Designing a minibinder against a Pandoraea DUF1439 domain-containing protein

Target sequence: MRRRRFLEIMLGGSVLTLAPLPALASPTFPFIPDHYTFSRAQVQAAVARKFPFHRAVAQVFSMDLTHPEIALQPAQNRLALTVDALISSPFMVPQTLNGTFVLVGGLAYDAATRSVVVRDPAVTQADFGPATAIYGQQIDMAANMLASQVLQNYPIYTFKPNQLTFAGVQFQPGAITVVPAGVRVEIVER

Starting binder sequence: QSSEPLPGETPEERNMRLLMQLHAENYRNVRELEGQAAFDRMMRRVRASLADNPELVRVFESLV

Modelled complex:
Amino acid sequence: MRRRRFLEIMLGGSVLTLAPLPALASPTFPFIPDHYTFSRAQVQAAVARKFPFHRAVAQVFSMDLTHPEIALQPAQNRLALTVDALISSPFMVPQTLNGTFVLVGGLAYDAATRSVVVRDPAVTQADFGPATAIYGQQIDMAANMLASQVLQNYPIYTFKPNQLTFAGVQFQPGAITVVPAGVRVEIVER
Amino acid sequence: QSSEPLPGETPEERNMRLLMQLHAENYRNVRELEGQAAFDRMMRRVRASLADNPELVRVFESLV
């Protein structure tokens, strides 16, 4: 029985039971979950891989971003990110500022990369102490670079090519929902 | 446990084992984050889909 021989192979790799499986179309997972769920820890780890992040603009300024911390916002269906920021510019006195950014963005599926990505992040808070009121242009430049160059379309999960094929049928992510404990991704037929 | 090939494993068998592990991770997340009732509902679908292959069900159950 073909499935029984496959099962013997799967049950612990007994080399004495490893008969060649018939050549078929690409193997697919034989049952269909209605969704995927990713934990907060998985989302945090995915975002953290981007940090530390450094970007410089000629001799005008630079920024260093560290210590990302995510927060899930189920009521708004969004993801928030707090990062530590060091901004440096020869046009500031003092020439360095330490502070934090808070960004908020949505989650979307990017079919070209098979990824759940951060979409349309925006800085909602910037706190550099008294310097916040003085150096708005430098802080706004850093905020825009963080949103556009660090987080826009940043993948928090990438599906493998055959991970969305069930019983020979192609599926794709549908609705993406932020819940208190993580992110839920519905699976729909393509 | 690992993405490394097992002795005598074909590429197709390895791909299926790795897919089983990926889906098992999702089912563990469902149990941990959504609770036992959600997990049991999803596992009933696995058992129904694989009714003629109970040993594959047992393998998947060992991973979740």
């Amino acid at each position: 029985m073909r499935r029984r021989r496959f099962l013997e192979i799967m049950l612990g790799g007994s080399v004495l039971t490893l008969a060649p499986l018939p050549a078929l179309a690409s193997p697919t997972f034989p049952f269909i979950p209605d969704h995927y769920t990713f934990s907060r820890a998985q989302v945090q780890a995915a975002v953290a891989r981007k940090f530390p992040f450094h970007r410089a603009v000629a001799q005008v300024f630079s920024m260093d971003l560290t210590h990302p911390e995510i927060a899930l916002q189920p009521a708004q269906n969004r993801l928030a990110l707090t990062v530590d920021a060091l901004i440096s510019s020869p046009f500031m006195v003092p020439q360095t500022l330490n502070g934090t950014f808070v960004l908020v963005g949505g989650l979307a599926y990017d079919a070209a990369t098979r990824s759940v990505v951060v979409r349309d992040p925006a800085v909602t808070q910037a706190d550099f102490g008294p310097a916040t009121a003085i150096y708005g242009q430098q802080i706004d430049m850093a905020a825009n670079m963080l949103a556009s160059q660090v987080l826009q379309n940043y993948p928090i999960y990438t599906f493998k090519p055959n991970q969305l094929t069930f019983a020979g049928v192609q599926f794709q992510p549908g609705a993406i929902t932020v819940v208190p404990a993580g992110v839920r991704v519905e699976i729909v037929e393509r | 446990q690992s993405s490394e090939p097992l002795p005598g494993e074909t590429p197709e068998e390895r791909n299926m084992r790795l897919l089983m592990q990926l889906h098992a991770e999702n089912y563990r997340n469902v149990r941990e984050l959504e609770g036992q009732a959600a997990f049991d509902r999803m596992m009933r679908r696995v058992r129904a889909s694989l009714a003629d292959n109970p040993e594959l069900v047992r393998v998947f159950e060992s991973l979740v």

All structures and outcomes here come from computational prediction, so real binding may differ.

1. Q: How does G8L + Y27E compare with the starting binder, the first parent? A: It scores below it. The binder's loop residue G8 has no stable target contact, while Y27 in helix 1 grazes target F31 and P33. A charged glutamate may suit those nonpolar residues poorly, but the design has no reliable pose to check.

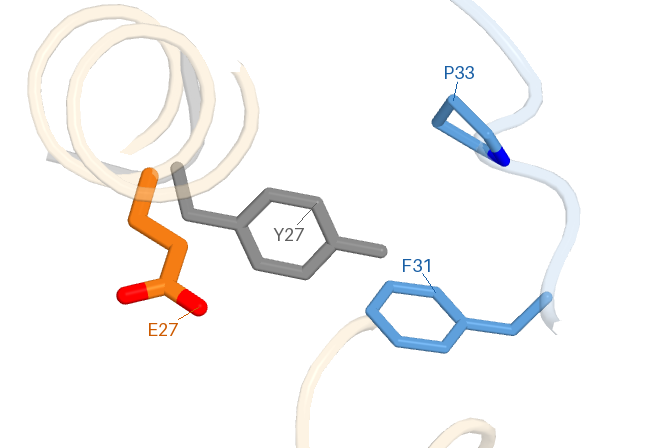
Y27E overlaid on the parent's pose near target F31 and P33, with the old side chain gray, the new one orange and target residues blue. Here and below, any dashes link polar atoms that lie close in one sampled model; only those that persist from model to model count as bonds in the text.

2. Q: What follows from L19T + E34T, both in helix 1? A: A predicted loss, with placement uncertain. In the parent, L19 rests against target N162, and E34 hydrogen-bonds to target H35 and T37 and forms a salt bridge with R184. Threonine is shorter than either and uncharged, so it probably cannot replace them.

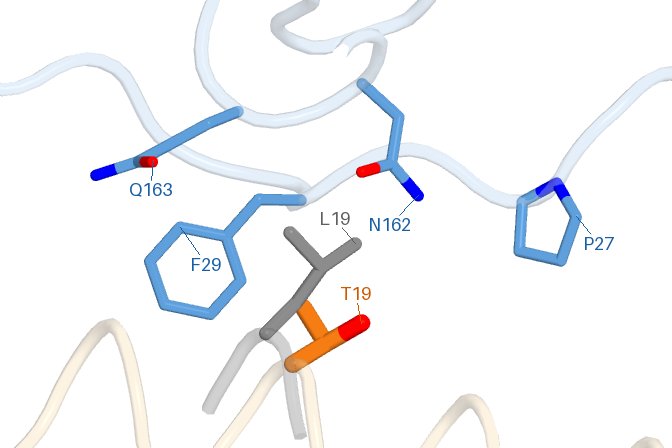
L19T overlaid on the parent's pose, with target P27, F29, N162 and Q163.

3. Q: How does N26K + V59L fare? A: It underperforms badly in silico. The binder's N26, in helix 1, hydrogen-bonds to the backbone of target H35 and T37 and lies against Y36; V59, in helix 3, has no lasting contact. Lysine lacks the compact amide that suits backbone pairing, a plausible cause, though no dependable pose emerges.

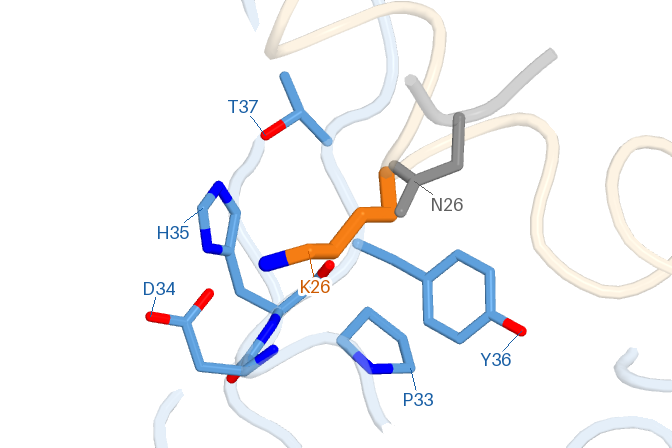
N26K overlaid on the parent's pose, with target H35, Y36 and T37.

4. Q: What does L22P + L33G do in helix 1? A: The modelled interface deteriorates, and the pose is unresolved. The parent's L22 leans on target K160, and its L33 covers target T37, S39 and A181. Proline and glycine both sacrifice packing surface and tend to destabilize helices, so either could be responsible.

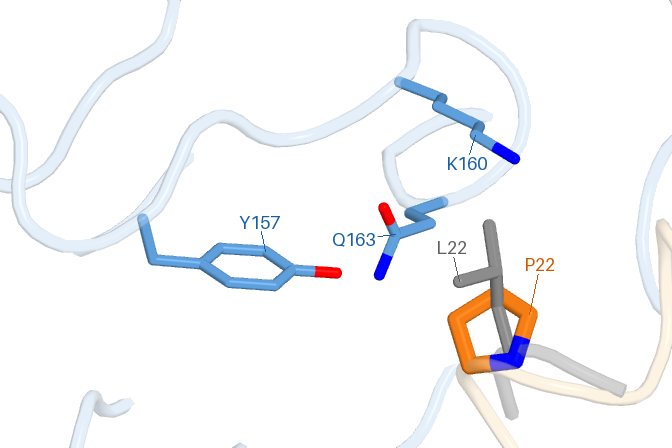
L22P with target Y157, K160 and Q163.

5. Q: Where does E25I + V46I stand? A: It scores below the parent, without a trustworthy pose. Isoleucine cannot keep the hydrogen bond from binder E25 to target Q42. In helix 2, it also adds bulk where V46 meets target F31. The two effects cannot be separated.

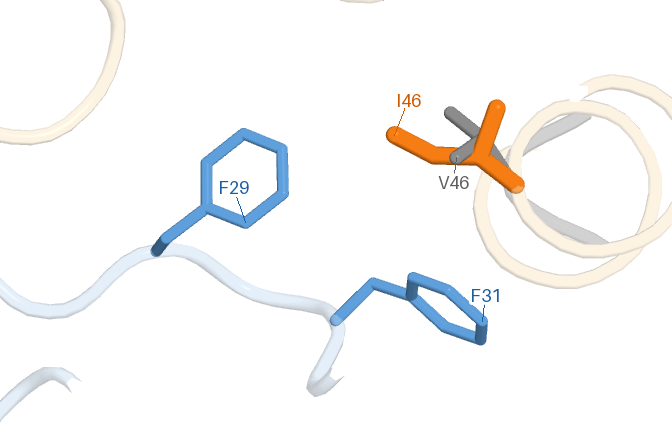
V46I with target F29 and F31.

6. Q: What comes of N26G + V59A? A: A large predicted loss, with no settled placement. Glycine removes the side chain that bonds to the target backbone and may loosen helix 1. That seems likelier to matter than trimming V59, which holds no regular target contact.

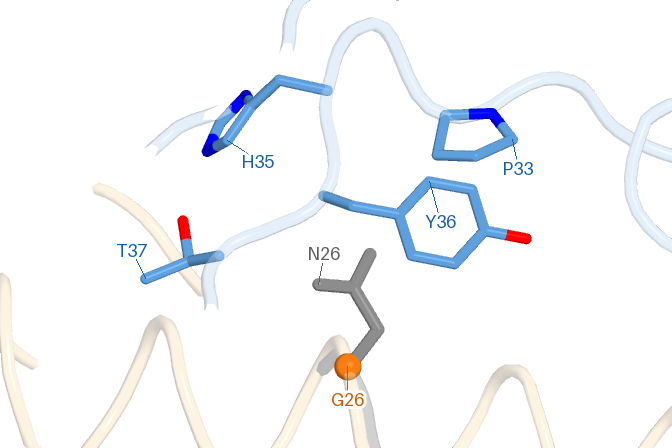
N26G overlaid on the parent's pose, with target H35, Y36 and T37.

7. Q: How does E25W + N26H + D52P perform? A: It underperforms in silico, and its pose is uncertain. Bulky rings replace the binder residues that hydrogen-bond to target Q42 and the H35 and T37 backbone, perhaps spoiling that geometry. Proline could also reshape the loop at D52, which has no stable target contact.

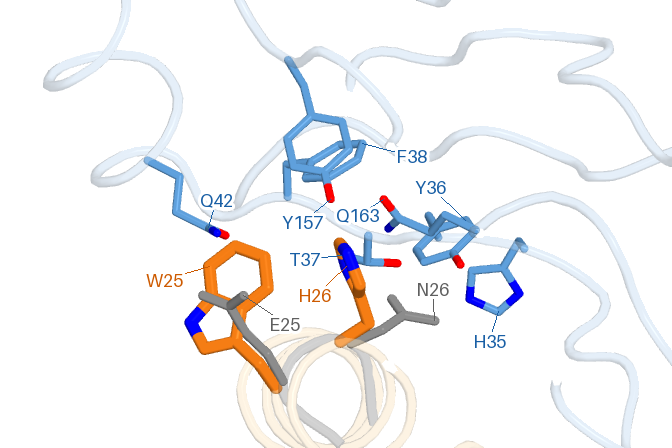
N26H + E25W overlaid on the parent's pose, with target H35, Y36, T37 and Q42.

8. Q: What is the result of E13Y + N26F? A: The modelled interface improves, and this design becomes the parent. F26 gives up the backbone hydrogen bonds but nestles against target Y36, F38 and Y157, so aromatic packing may compensate. In helix 1, E13 brushes target L21, whereas Y13 finds no consistent partner. The binder shifts, bonding N15 to target N162 and setting M16 against target F166 and H23 against target Y36, while E25 releases target Q42. Neither swap is tested alone.

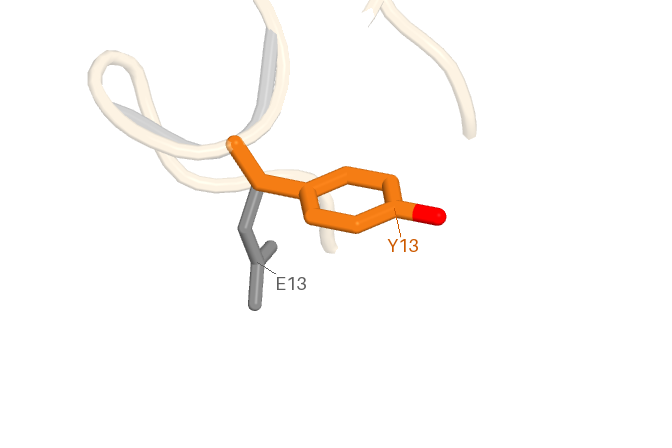
E13Y with the old binder overlaid on the new pose and no target residue near enough to draw.

9. Q: How does L22H + Y27R + E34T compare? A: It scores far below the new parent and cannot be placed reliably. The parent's L22 touches target Q163, and its Y27 bonds to the backbone of target P30 and rests on P33. Both become more polar, while E34T again removes the charge facing target R184. Any of these could contribute.

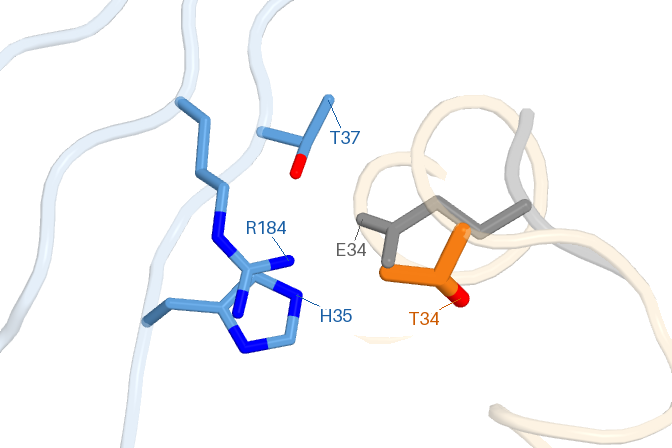
E34T overlaid on the parent's pose, with target H35, T37 and R184.

10. Q: What happens with L22Y + F26N? A: The outcome is a predicted loss. N26 recovers its bonds to the backbone of target H35 and T37 but leaves F38 and Y157. Y22 lies on target K160, where L22 meets Q163. As the pose moves, binder L19 reaches target Q163, but the contacts that N15, M16 and H23 gained in design 8 disappear, possibly outweighing the restored bonds.

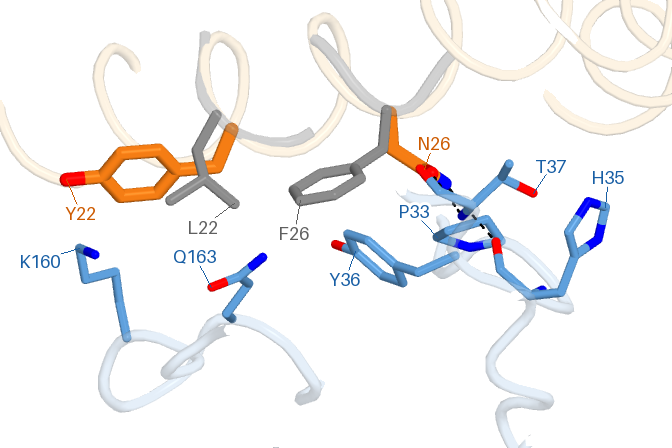
F26N + L22Y with the old binder overlaid on the new pose, showing target H35, Y36, T37, K160 and Q163.

11. Q: What does Y27I + E34H yield? A: The modelled interface deteriorates sharply, leaving no credible pose. Isoleucine's side chain cannot hydrogen-bond to the target P30 backbone as Y27 does. Histidine lacks the negative charge that pairs E34 with target R184. Every design that replaces E34 loses, which suggests it matters, although each carries other swaps.

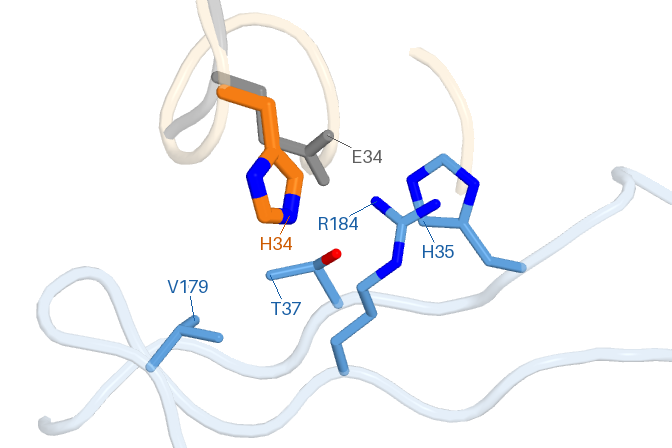
E34H overlaid on the parent's pose, with target H35, T37 and R184.

12. Q: How does G8S + L22Y + F26N fare? A: It outperforms the parent in silico and takes its place. N26 again bonds to the target backbone, and Y22's broad ring now spans target K160 and Q163. In the shifted pose, binder M16 gains target P30 and binder L19 gains target F31 and F166, while N15 and L19 leave target N162 and L56 leaves target F31. Only G8S separates this design from design 10, so it tips the balance in this background. S8 has no steady contact to explain that; it may influence the loop's shape.

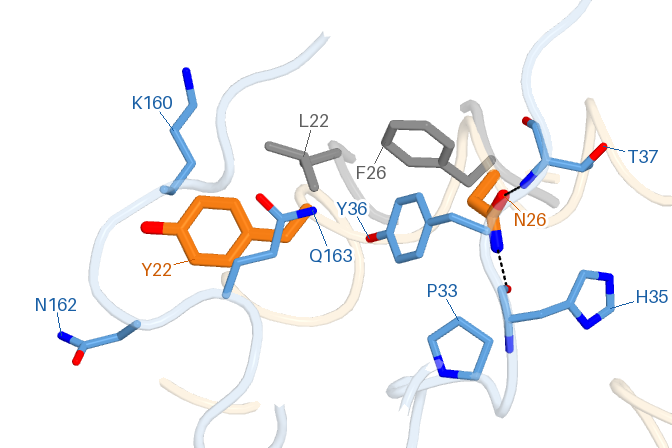
F26N + L22Y with target H35, Y36, T37, K160 and Q163.

13. Q: What is the effect of L6S + L50F? A: The design scores below the parent. Neither residue at loop position 6 engages the target consistently, and F50 in helix 2 meets target P30 and F31 just as L50 does. The larger ring may drive the accompanying shift, in which binder M16 loses target P30 and binder L19 loses target F31. H23 and V46 gain contacts with that same target loop, so the contacts give no clear explanation.

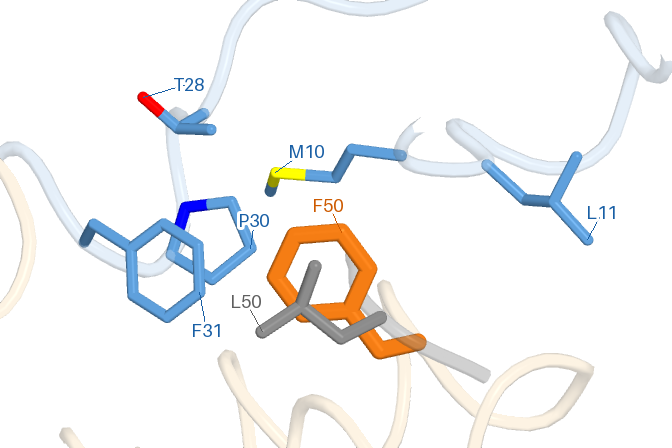
L50F with the old binder overlaid on the new pose, showing target T28, P30 and F31.

14. Q: Where does L6I + Y27M land? A: It brings a predicted gain and becomes the parent. I6 only skims target P20, and M27 has no stable contact, giving up Y27's packing and backbone hydrogen bond with target F31. The benefit may come from the binder resettling: Y13 now lies against target L21 and bonds to its backbone, while M16 trades target P30, F31 and F166 for P27. Neither swap can be credited alone.

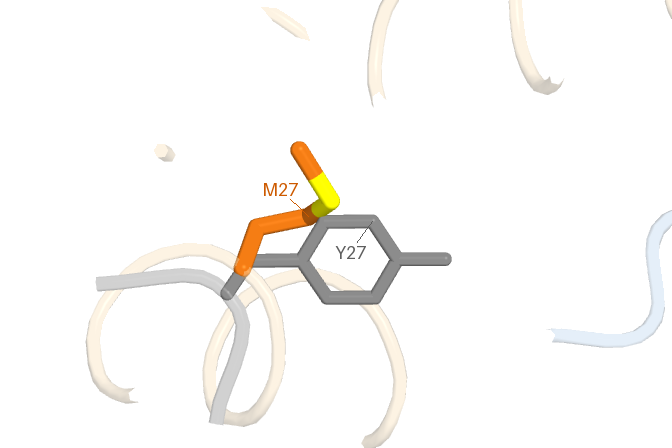
Y27M with the old binder overlaid on the new pose and no target residue close enough to show.

15. Q: What does M42H + N53D produce? A: A large predicted loss, with no dependable pose. In helix 2, the parent's flexible, nonpolar M42 sits against target P33, where a rigid, polar histidine may fit poorly. N53 is a loop residue without a regular target contact, though its new charge could also matter.

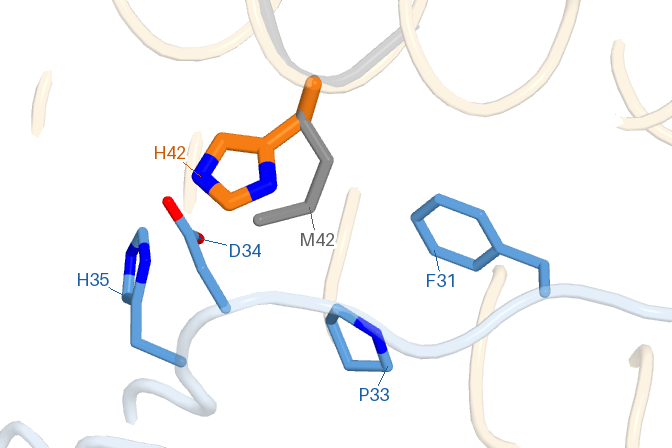
M42H overlaid on the parent's pose, with target F31, P33, D34 and H35.

16. Q: How does I6S + N26H + L50F perform? A: It scores far below the parent, and its placement is unclear. The binder loses I6's light touch on target P20 and adds bulk where L50 meets target F29 and P30. Histidine at 26 may offer neither asparagine's fit to the target backbone nor phenylalanine's nonpolar packing.

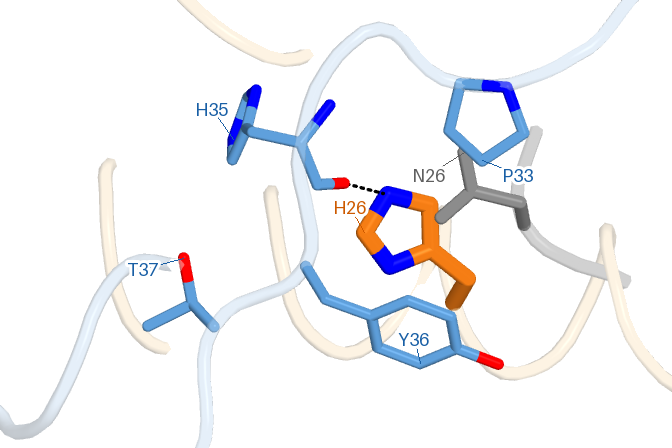
N26H with target P33, H35, Y36 and T37.

The best binder is design 14, which carries L6I + G8S + E13Y + L22Y + Y27M. It scores far above the start, with a confidently predicted interface.

Final binder sequence: QSSEPIPSETPEYRNMRLLMQYHAENMRNVRELEGQAAFDRMMRRVRASLADNPELVRVFESLV

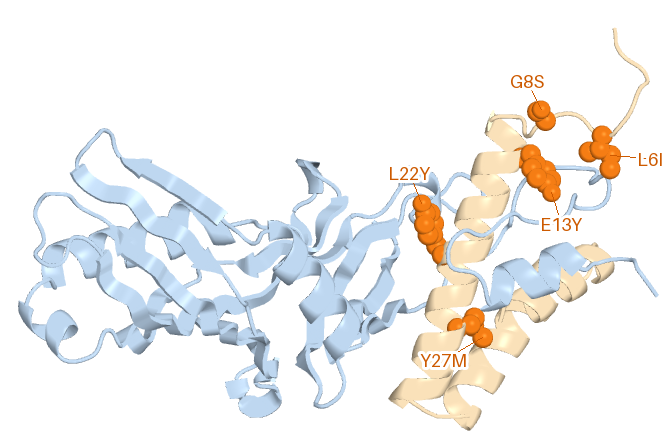
The whole final complex, with the target pale blue, the binder pale orange and side chains that differ from the start as orange spheres.

The predictions favor a binder whose helix 1 lays polar side chains along the target strand around H35 and T37. Binder N26 and N29 bond to that backbone, E25 and N29 to target Q42, and E34 to target H35. Phenylalanine is a possible alternative at 26, packing into the target's aromatic residues.

They also favor nonpolar cover for the target loop from P27 to P33, supplied by binder M16, L19, M20, M42, V46, L50, L56 and F60, with H23 and R45 bonding to its backbone and R45 pairing with target D34. Tyrosines suit binder position 13, against target L21, and position 22, against target K160 and Q163. Serine at 8 helps in the one background that isolates it.

Since swaps always come in combination, the cautions are tentative. The predictions disfavor lysine, glycine or histidine at binder position 26, replacing E34, charge at 27, proline or glycine in the contact face of helix 1, histidine at 42, and extra bulk at 46 or 50.